An alanine, small among the glutamates and tyrosine around it, sits on a helix at the heart of the site addressed here on a DUF177 domain protein from Campylobacter. All structures and binding effects described below are computed, and none is measured.

The target sequence is: MKIRFDRLSAIPINFESSIDEVKFSGNIKKFSLNLAKCDGYLTGKLDHICDSCGADIVLNLNEELNLYLSDGIYKDKDDELSNTIEFYNGQIDTDEILISELEAYKSDYFYCDKCKILKGE

The starting design, a 71-residue minibinder, is: HIEILAILKVIKDGQLYTGLFLLKTKNGEIIVPVKYKEPFKNKPISERYIQNQLLQVLKRRIKRYEKKLNQ

Structure prediction before any mutation:
């Protein structure tokens, strides 16, 4: 879903993006002159592989995402604002956010039930 | 209780980024490598964005680790 930053106001608008069995949904509002605030959820099922034995597994996603969307490069290094995503050309693309957040989620270690027991998890 | 103190270095290898984070634990300070694969080749990617993605990965890992210790 493509959203123009110059059309945002303090009133949140709803969005929804999906890929396969994963859904990213929530709302976006203007936060400041150069920032939007995105509050949403990453839900659904993601096919993955056990990082110990290589067995096929399914990850059940239920992650809250609270993101700042910056119009261009976000320059404040001392800012407590974590999870800032930059957009360009005045356009927020929630499908790209979904893809990037899935790659961040997958960048950890996941184990099947059998290997969880063996690793003491 | 685990605290994230700093990101010491970011190493880029194609679309794969590795961040070296300094953590404070009960037993002292440790350095933890964190990986993030950027899915887009042709999109402008800033250092700030990559740091935020690496930080998100690390925070989820810490949360899972701390949840396991409380079980």
């Amino acid at each position: 879903m493509k959203i123009r930053f110059d059309r945002l106001s303090a009133i949140p608008i709803n969005f929804e993006s999906s890929i396969d069995e994963v859904k990213f949904s929530g709302n976006i509002k203007k936060f400041s002159l150069n920032l939007a605030k995105c509050d949403g959820y990453l839900t659904g099922k993601l096919d993955h592989i056990c990082d110990s034995c290589g067995a096929d597994i399914v990850l059940n996603l239920n992650e809250e995402l609270n993101l700042y969307l910056s119009d261009g490069i976000y320059k404040d290094k001392d800012d407590e604002l974590s999870n800032t995503i930059e957009f360009y050309n005045g356009q927020i693309d929630t499908d790209e956010i979904l893809i990037s957040e899935l790659e961040a989620y997958k960048s950890d270690y996941f184990y099947c039930d059998k290997c969880k027991i063996l690793k003491g998890e | 209780h685990i605290e994230i103190l700093a990101i010491l270095k970011v190493i880029k290898d194609g679309q794969l980024y590795t961040g070296l984070f300094l953590l404070k634990t009960k037993n002292g300070e440790i350095i933890v490598p964190v990986k993030y694969k950027e899915p887009f080749k042709n999109k402008p990617i800033s250092e700030r964005y990559i740091q935020n993605q690496l930080l998100q990965v690390l925070k989820r890992r810490i949360k899972r680790y701390e949840k396991k210790l409380n079980q």

That alanine, target Ala104, lies against binder Tyr36, on the third strand, and binder Val57, on the helix. The binder helix runs along an acidic surface, forming salt bridges with target Glu63 and Asp108, while the preceding loop meets target Glu86, Tyr88, Glu96 and Ile99. Each variant makes one replacement in the reference, meaning the best binder design so far, and a replacement is carried forward only when its variant becomes the reference.

R60Y, in the binder helix, is expected to give a stronger binder than the starting design. Arg60 forms a salt bridge with target Glu63 and rests against target Tyr105. The tyrosine lies against both, reaches target Ala104 and hydrogen-bonds to target Glu101. Elsewhere, binder Lys63 takes over the salt bridge to Glu63, binder Gln56 meets Ala104, and binder Arg61 bonds to the backbone of target Ser107. A ring probably covers this patch better than a flexible charged chain does. This variant becomes the reference.

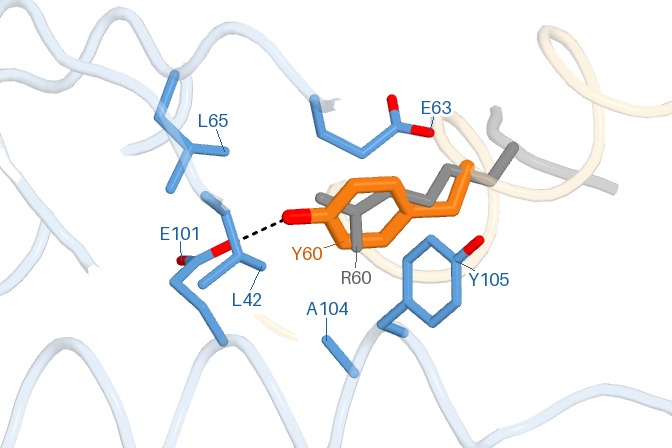
R60Y is shown with the old side chain in gray, the new one in orange and target residues, including Glu63, Glu101, Ala104 and Tyr105, in blue. Here and below, any dashes link polar atoms that lie close in one sampled model; some don't hold up in repeat predictions, and the text doesn't count them.

With L55K, also in the helix, the design is expected to be a weaker binder. The lysine still touches target Leu81, as the leucine does, but a charged side chain is plausibly a poorer partner for that nonpolar residue. Binder Pro44 also loses contact with target Tyr88, and binder Arg61 gives up its hydrogen bond to the target Ser107 backbone.

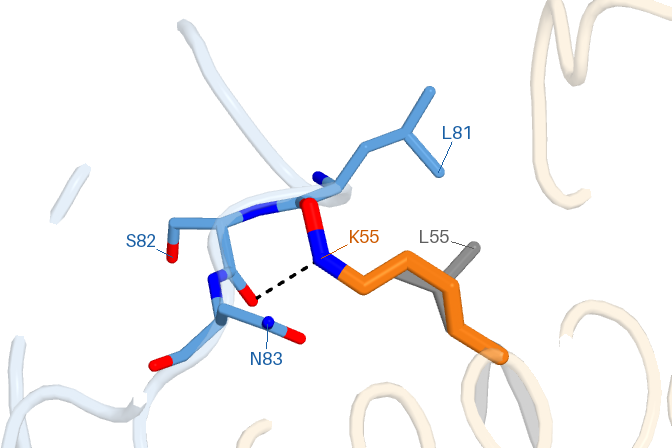
L55K is shown beside target Leu81, Ser82 and Asn83.

The Y49I variant is expected to be a much weaker binder. In the reference, Tyr49 sits early in the binder helix and hydrogen-bonds to target Ser100. The variant cannot be placed reliably on the target, so its contacts are unknown. A short, branched isoleucine probably fails to fill the space of the aromatic ring, and the missing hydroxyl need not be the main cause.

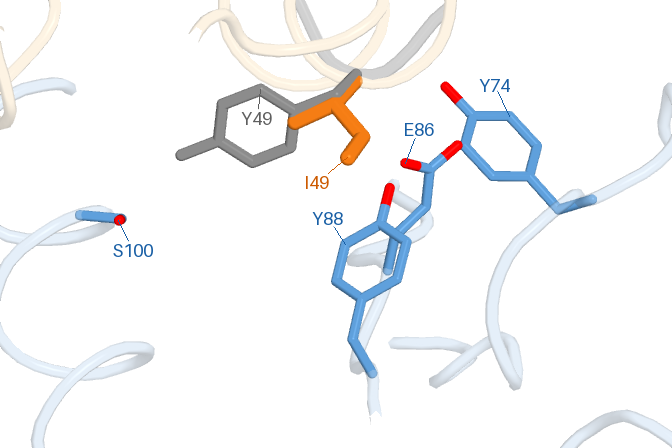
Y49I is laid onto the reference pose, near target Tyr74, Glu86, Tyr88 and Ser100.

K63D reverses a charge late in the helix, and the expected result is a far weaker binder. Binder Lys63 forms a salt bridge with target Glu63, whereas the aspartate variant yields no dependable model of the complex. The likely explanation is that an attraction becomes a repulsion, with the new carboxylate close to target Glu63 and Glu64.

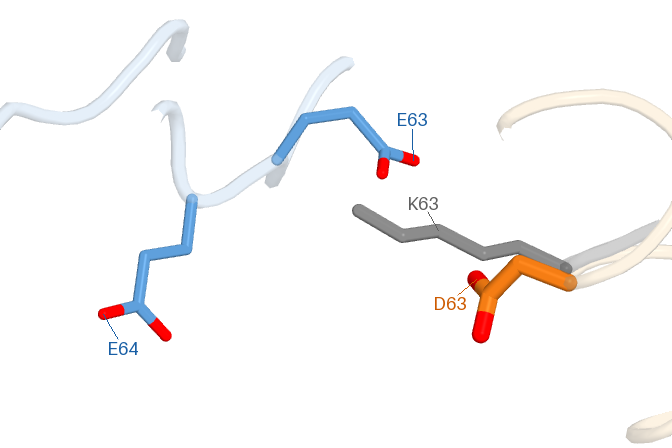
K63D is superimposed on the reference pose beside target Glu63 and Glu64.

V57F, midway along the helix, is expected to make a much weaker binder. Val57 rests on target Ala104 and Ser107, whose small side chains allow a partner to come close. With phenylalanine, the arrangement of the two proteins becomes uncertain. This suggests that there is too little room for the ring, which would push the binder helix away from its other contacts.

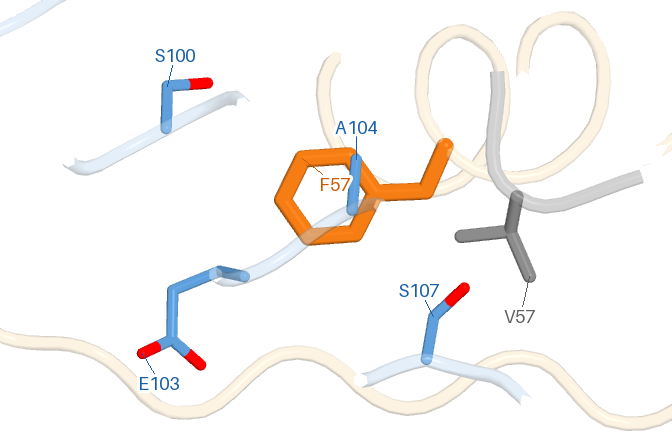
V57F is shown with target Ser100, Glu103, Ala104 and Ser107.

The design carrying R64K is expected to be a far weaker binder. Arg64, toward the end of the binder helix, forms a salt bridge with target Asp108 and lies against both that residue and target Phe110. No trustworthy placement emerges for the variant. Lysine keeps the charge, so the difference may lie in arginine's longer reach and flat guanidinium group, which can pair with a carboxylate while lying beside an aromatic ring.

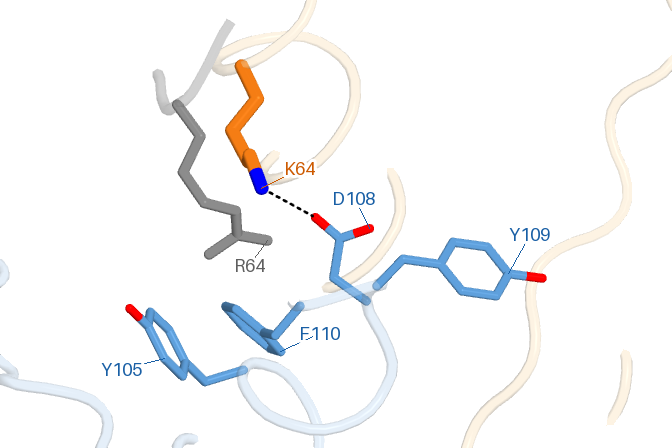
R64K is shown among target Tyr105, Asp108, Tyr109 and Phe110.

Y60F removes the hydroxyl from the tyrosine introduced earlier, and this variant is expected to be a stronger binder. The ring keeps its contacts with target Glu63, Ala104 and Tyr105 and adds target Leu65. The hydrogen bond from this position to target Glu101 disappears, but binder Gln53 now supplies one. The patch therefore appears to favor nonpolar aromatic packing, with the glutamate satisfied by other donors. Phe60 is carried forward in the new reference.

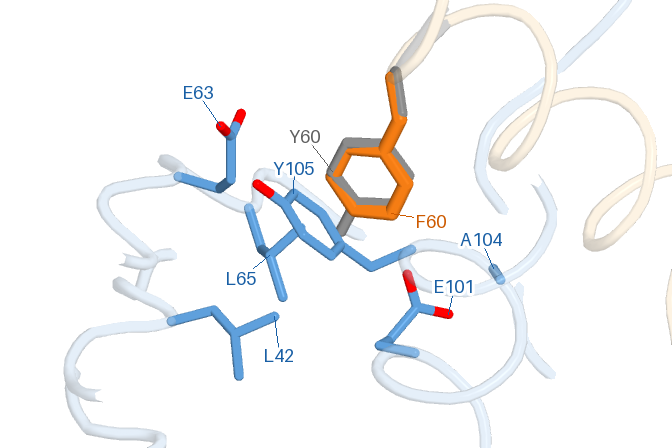
Y60F is shown with target Leu42, Glu63, Leu65, Glu101, Ala104 and Tyr105.

Q51K is expected to leave binding about the same. Gln51, in the binder helix, has no persistent partner on the target, and the lysine only grazes target Glu80. Binder Arg48 gains a contact with Glu80 and a hydrogen bond to the backbone of target Asp79, without evident benefit. The position seems too peripheral for an added positive charge to matter, and Gln51 stays.

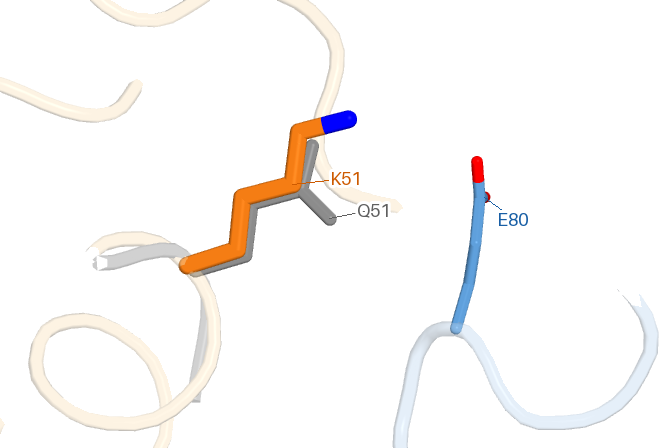
Q51K is shown near target Glu80.

A weaker binder is expected from K43T, in the loop before the helix. Lys43 forms a salt bridge with target Glu96, while the short, neutral threonine makes no lasting contact with the target. The hydrogen bond from binder Tyr49 to target Ser100 also disappears. Loss of the charge pair is the most direct explanation, since it probably helps tether the loop to the target helix.

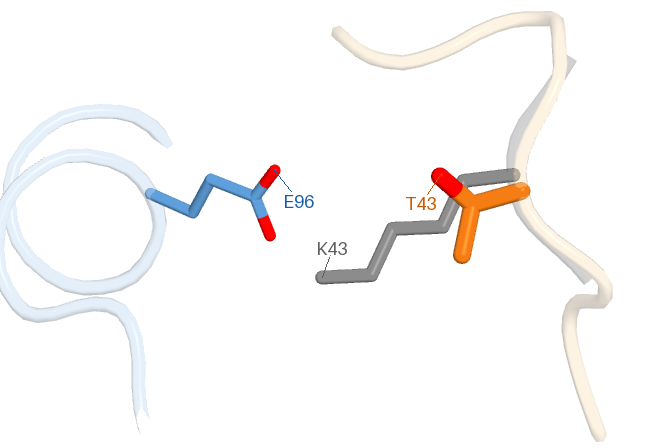
K43T is shown with target Glu96.

The N52T variant is expected to bind about as well as the reference. Asn52, in the binder helix, touches target Thr84 and hydrogen-bonds to its backbone. Threonine preserves both interactions and also meets target Asn83. A small hydroxyl-bearing side chain can apparently stand in for the amide, but the extra contact brings no clear advantage and the replacement is not kept.

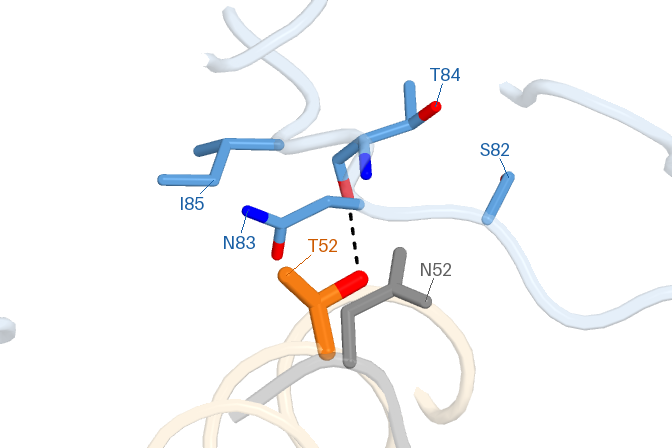
N52T is shown beside target Ser82, Asn83, Thr84 and Ile85.

With V57I, the design is expected to be a much weaker binder. The valine's contacts with target Ala104 and Ser107 give way to a complex too uncertain to interpret. Isoleucine shares valine's nonpolar character and branching and is only one carbon larger, which points to a tight limit on size where the two helices meet.

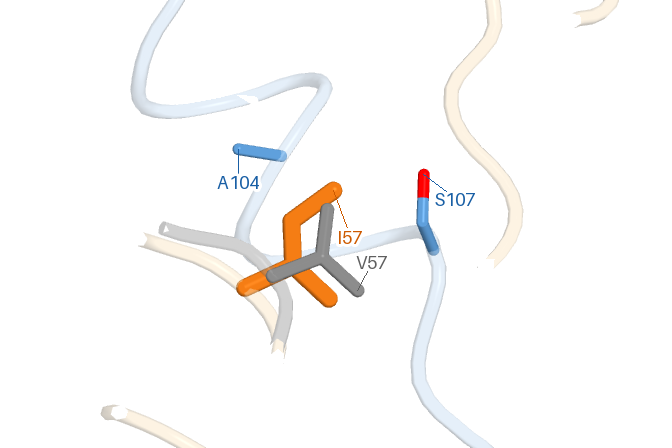
V57I is shown with target Ala104 and Ser107.

P39L, in the binder loop, is expected to give a binder of similar strength. Pro39 lies against target Ile99 and Glu103, whereas the leucine finds no consistent partner. Binder Lys35, Tyr36 and Phe40 also lose contacts with target Ser107, Ala104 and Glu96, respectively. Meanwhile, binder Ile7 meets target Glu80, and binder Arg48 bonds to the backbones of target Asp79 and Ser82. Gains on one side of the interface may offset losses on the other. The reference retains Pro39.

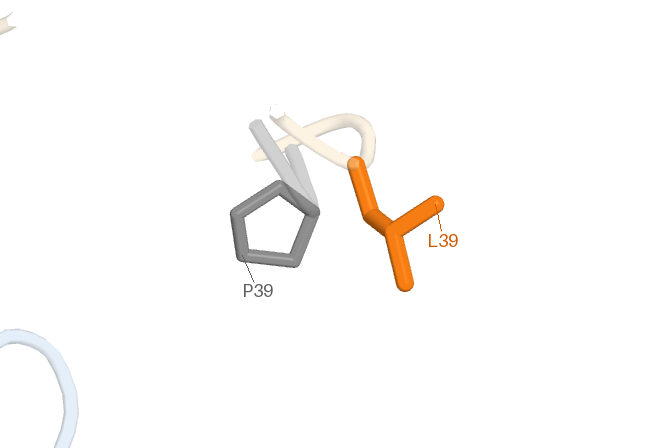
P39L is shown with the reference binder laid onto the variant's pose and no target residue close enough to be drawn.

N52D is expected to produce a far weaker binder. The asparagine hydrogen-bonds to the backbone of target Thr84, and with aspartate no reliable bound arrangement is found. The two side chains have nearly the same shape, but aspartate cannot ordinarily donate a hydrogen bond and brings a negative charge to an acidic target. Either difference could account for the result.

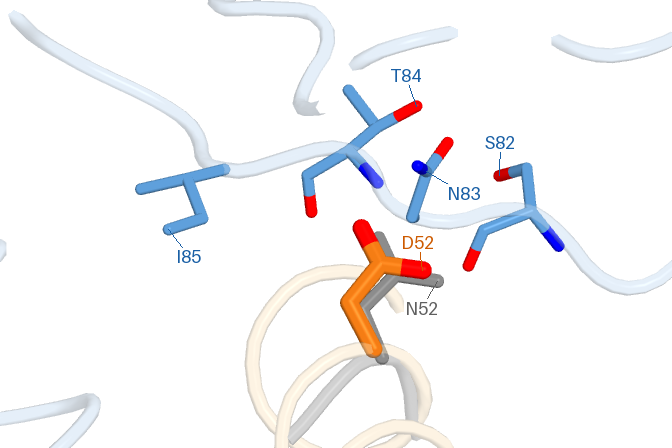
N52D is laid onto the reference pose next to target Ser82, Asn83, Thr84 and Ile85.

For R48N, near the start of the helix, expected binding is essentially unchanged. Arg48 forms a salt bridge with target Asp76 and hydrogen bonds with target Ser82 and the backbone of target Glu80. The asparagine bonds instead to target Glu86 and the backbone of target Tyr74. This polar region seems to offer alternative partners to side chains of different lengths. Arg48 remains in the reference.

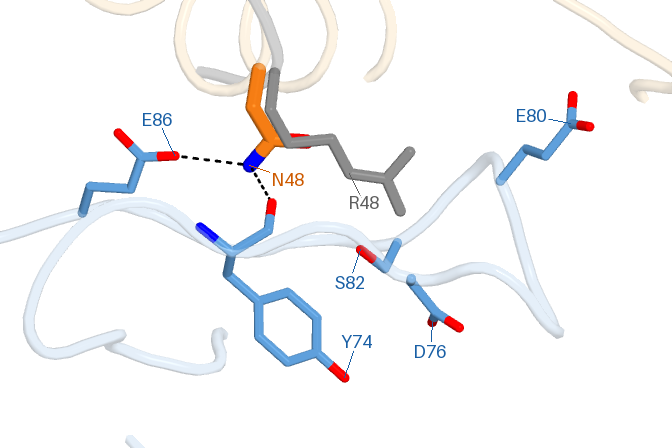
R48N is shown among target Tyr74, Asp76, Glu80, Ser82 and Glu86.

The S46T variant is expected to be neither a stronger nor a weaker binder. At this loop position, serine and threonine both hydrogen-bond to target Glu86, so the shared hydroxyl is probably what counts. Binder Tyr49 loses its hydrogen bond to target Ser100 at no apparent cost, suggesting that this bond is not the tyrosine's main contribution. Ser46 is retained.

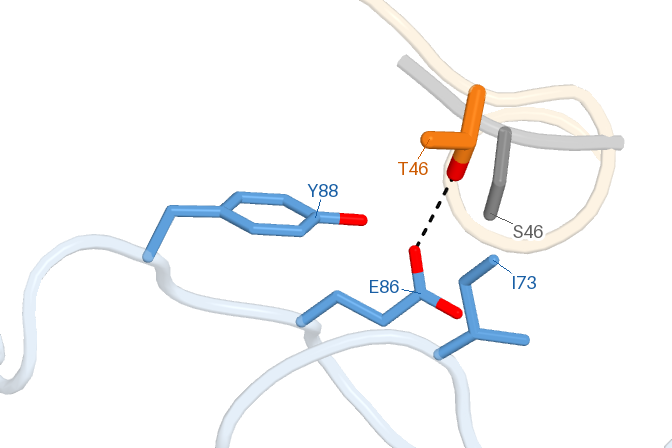
S46T is shown with target Ile73, Glu86 and Tyr88.

N52S is expected to make the design a stronger binder. Like asparagine, serine touches target Thr84 and bonds to its backbone. It also lies against target Asn83 and hydrogen-bonds to that residue through its own backbone. Binder Arg48 gains a bond to the target Asp79 backbone, while the bond from binder Tyr49 to target Ser100 is lost. Serine may let the helix settle against the target strand more closely than the bulkier asparagine or threonine allows. This variant becomes the reference.

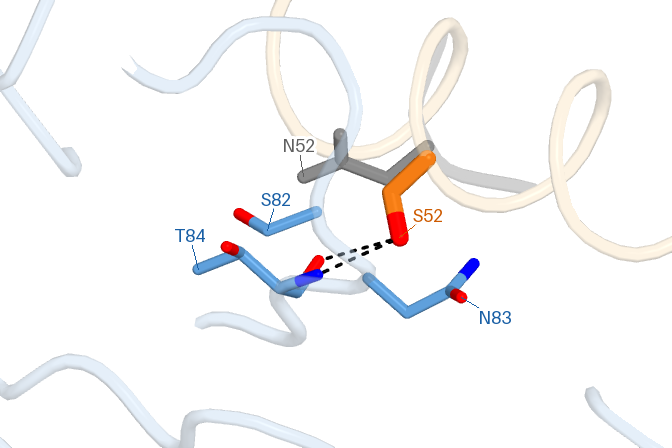
N52S is shown beside target Ser82, Asn83 and Thr84.

L5V, in the binder's first strand, is expected to yield a comparable binder. Leucine and valine each only brush target Leu81, so shortening this nonpolar side chain probably alters little at the interface. The reference keeps Leu5.

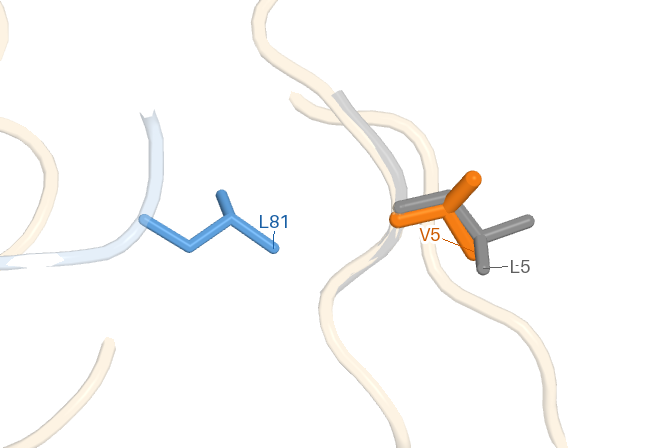
L5V is shown near target Leu81.

A much weaker binder is expected from V57L. Valine fits against target Ala104 and Ser107, but the leucine variant has no well-defined position on the target. Leucine generally suits a helix better than valine does, so the likelier problem is its extra bulk, as with phenylalanine and isoleucine at the same position.

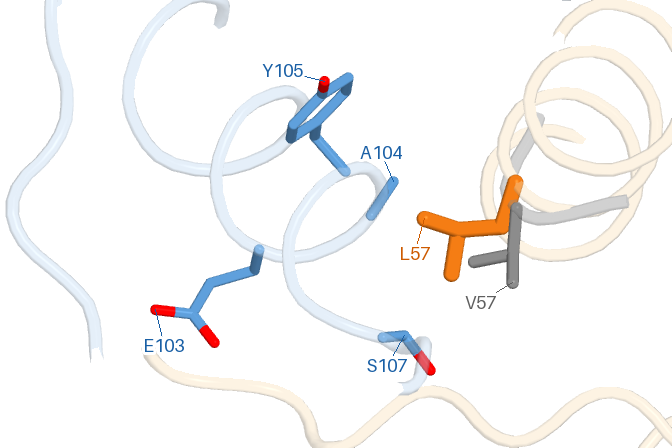
V57L is superimposed on the reference pose with target Glu103, Ala104, Tyr105 and Ser107.

With K37F, in the third strand, the design is expected to bind much as the reference does. Both side chains make only glancing contact with target Glu103, so the ring apparently finds little surface to cover. Binder Gln56 gains a contact with target Asn83 and binder Lys59 a hydrogen bond to the target Leu81 backbone, while binder Leu55 parts from target Ser82. These shifts have no clear net effect, and Lys37 stays.

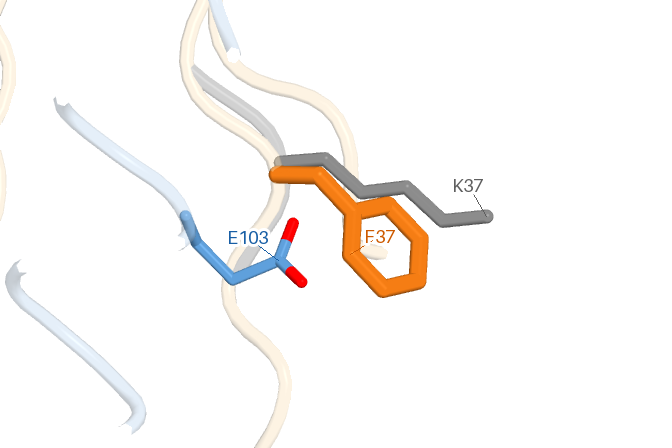
K37F is shown near target Glu103.

The best design overall is the N52S variant, which differs from the start by Ser52 and Phe60, the latter reached by way of tyrosine. It is expected to be a much stronger binder than the starting design, and its interface is modelled with confidence.

Its sequence is: HIEILAILKVIKDGQLYTGLFLLKTKNGEIIVPVKYKEPFKNKPISERYIQSQLLQVLKFRIKRYEKKLNQ

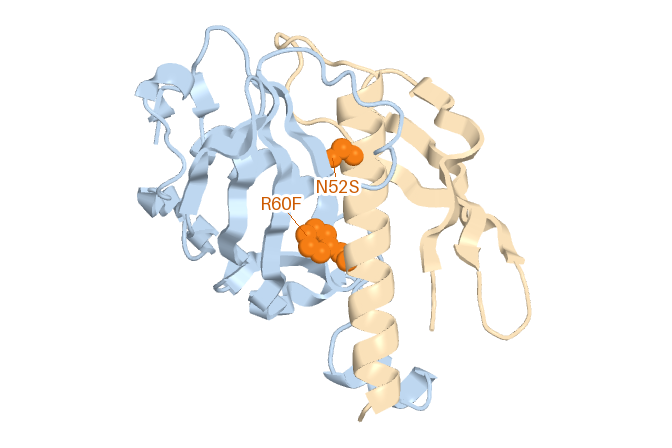
The whole final complex is shown with the target in pale blue, the binder in pale orange and the side chains that differ from the start as orange spheres.

The predictions favor a binder helix that fits closely over target Ala104. At binder position 57 they favor valine, facing target Ala104 and Ser107, and at position 60 an aromatic ring, preferably phenylalanine, against target Glu63, Leu65, Ala104 and Tyr105. Binder position 52 is best served by a small, neutral hydrogen-bonding residue, especially serine, beside target Asn83 and Thr84. Binder Tyr49, against target Ile85, and binder Leu55, against target Leu81, are each preferred to the one alternative tried.

Around this center, the predictions favor positive side chains paired with the target's acids: binder Lys43 with target Glu96, binder Lys63 with target Glu63, and arginine specifically at binder position 64, which meets target Asp108 and Phe110. Binder positions 5, 37, 39, 46, 48 and 51 tolerate the replacements tried without predicted gain. The changes predicted to weaken binding, and so to be avoided, are extra bulk at position 57, a negative charge at 52 or 63, isoleucine in place of the ring at 49, lysine at 55 or 64, and removal of the salt bridge at 43.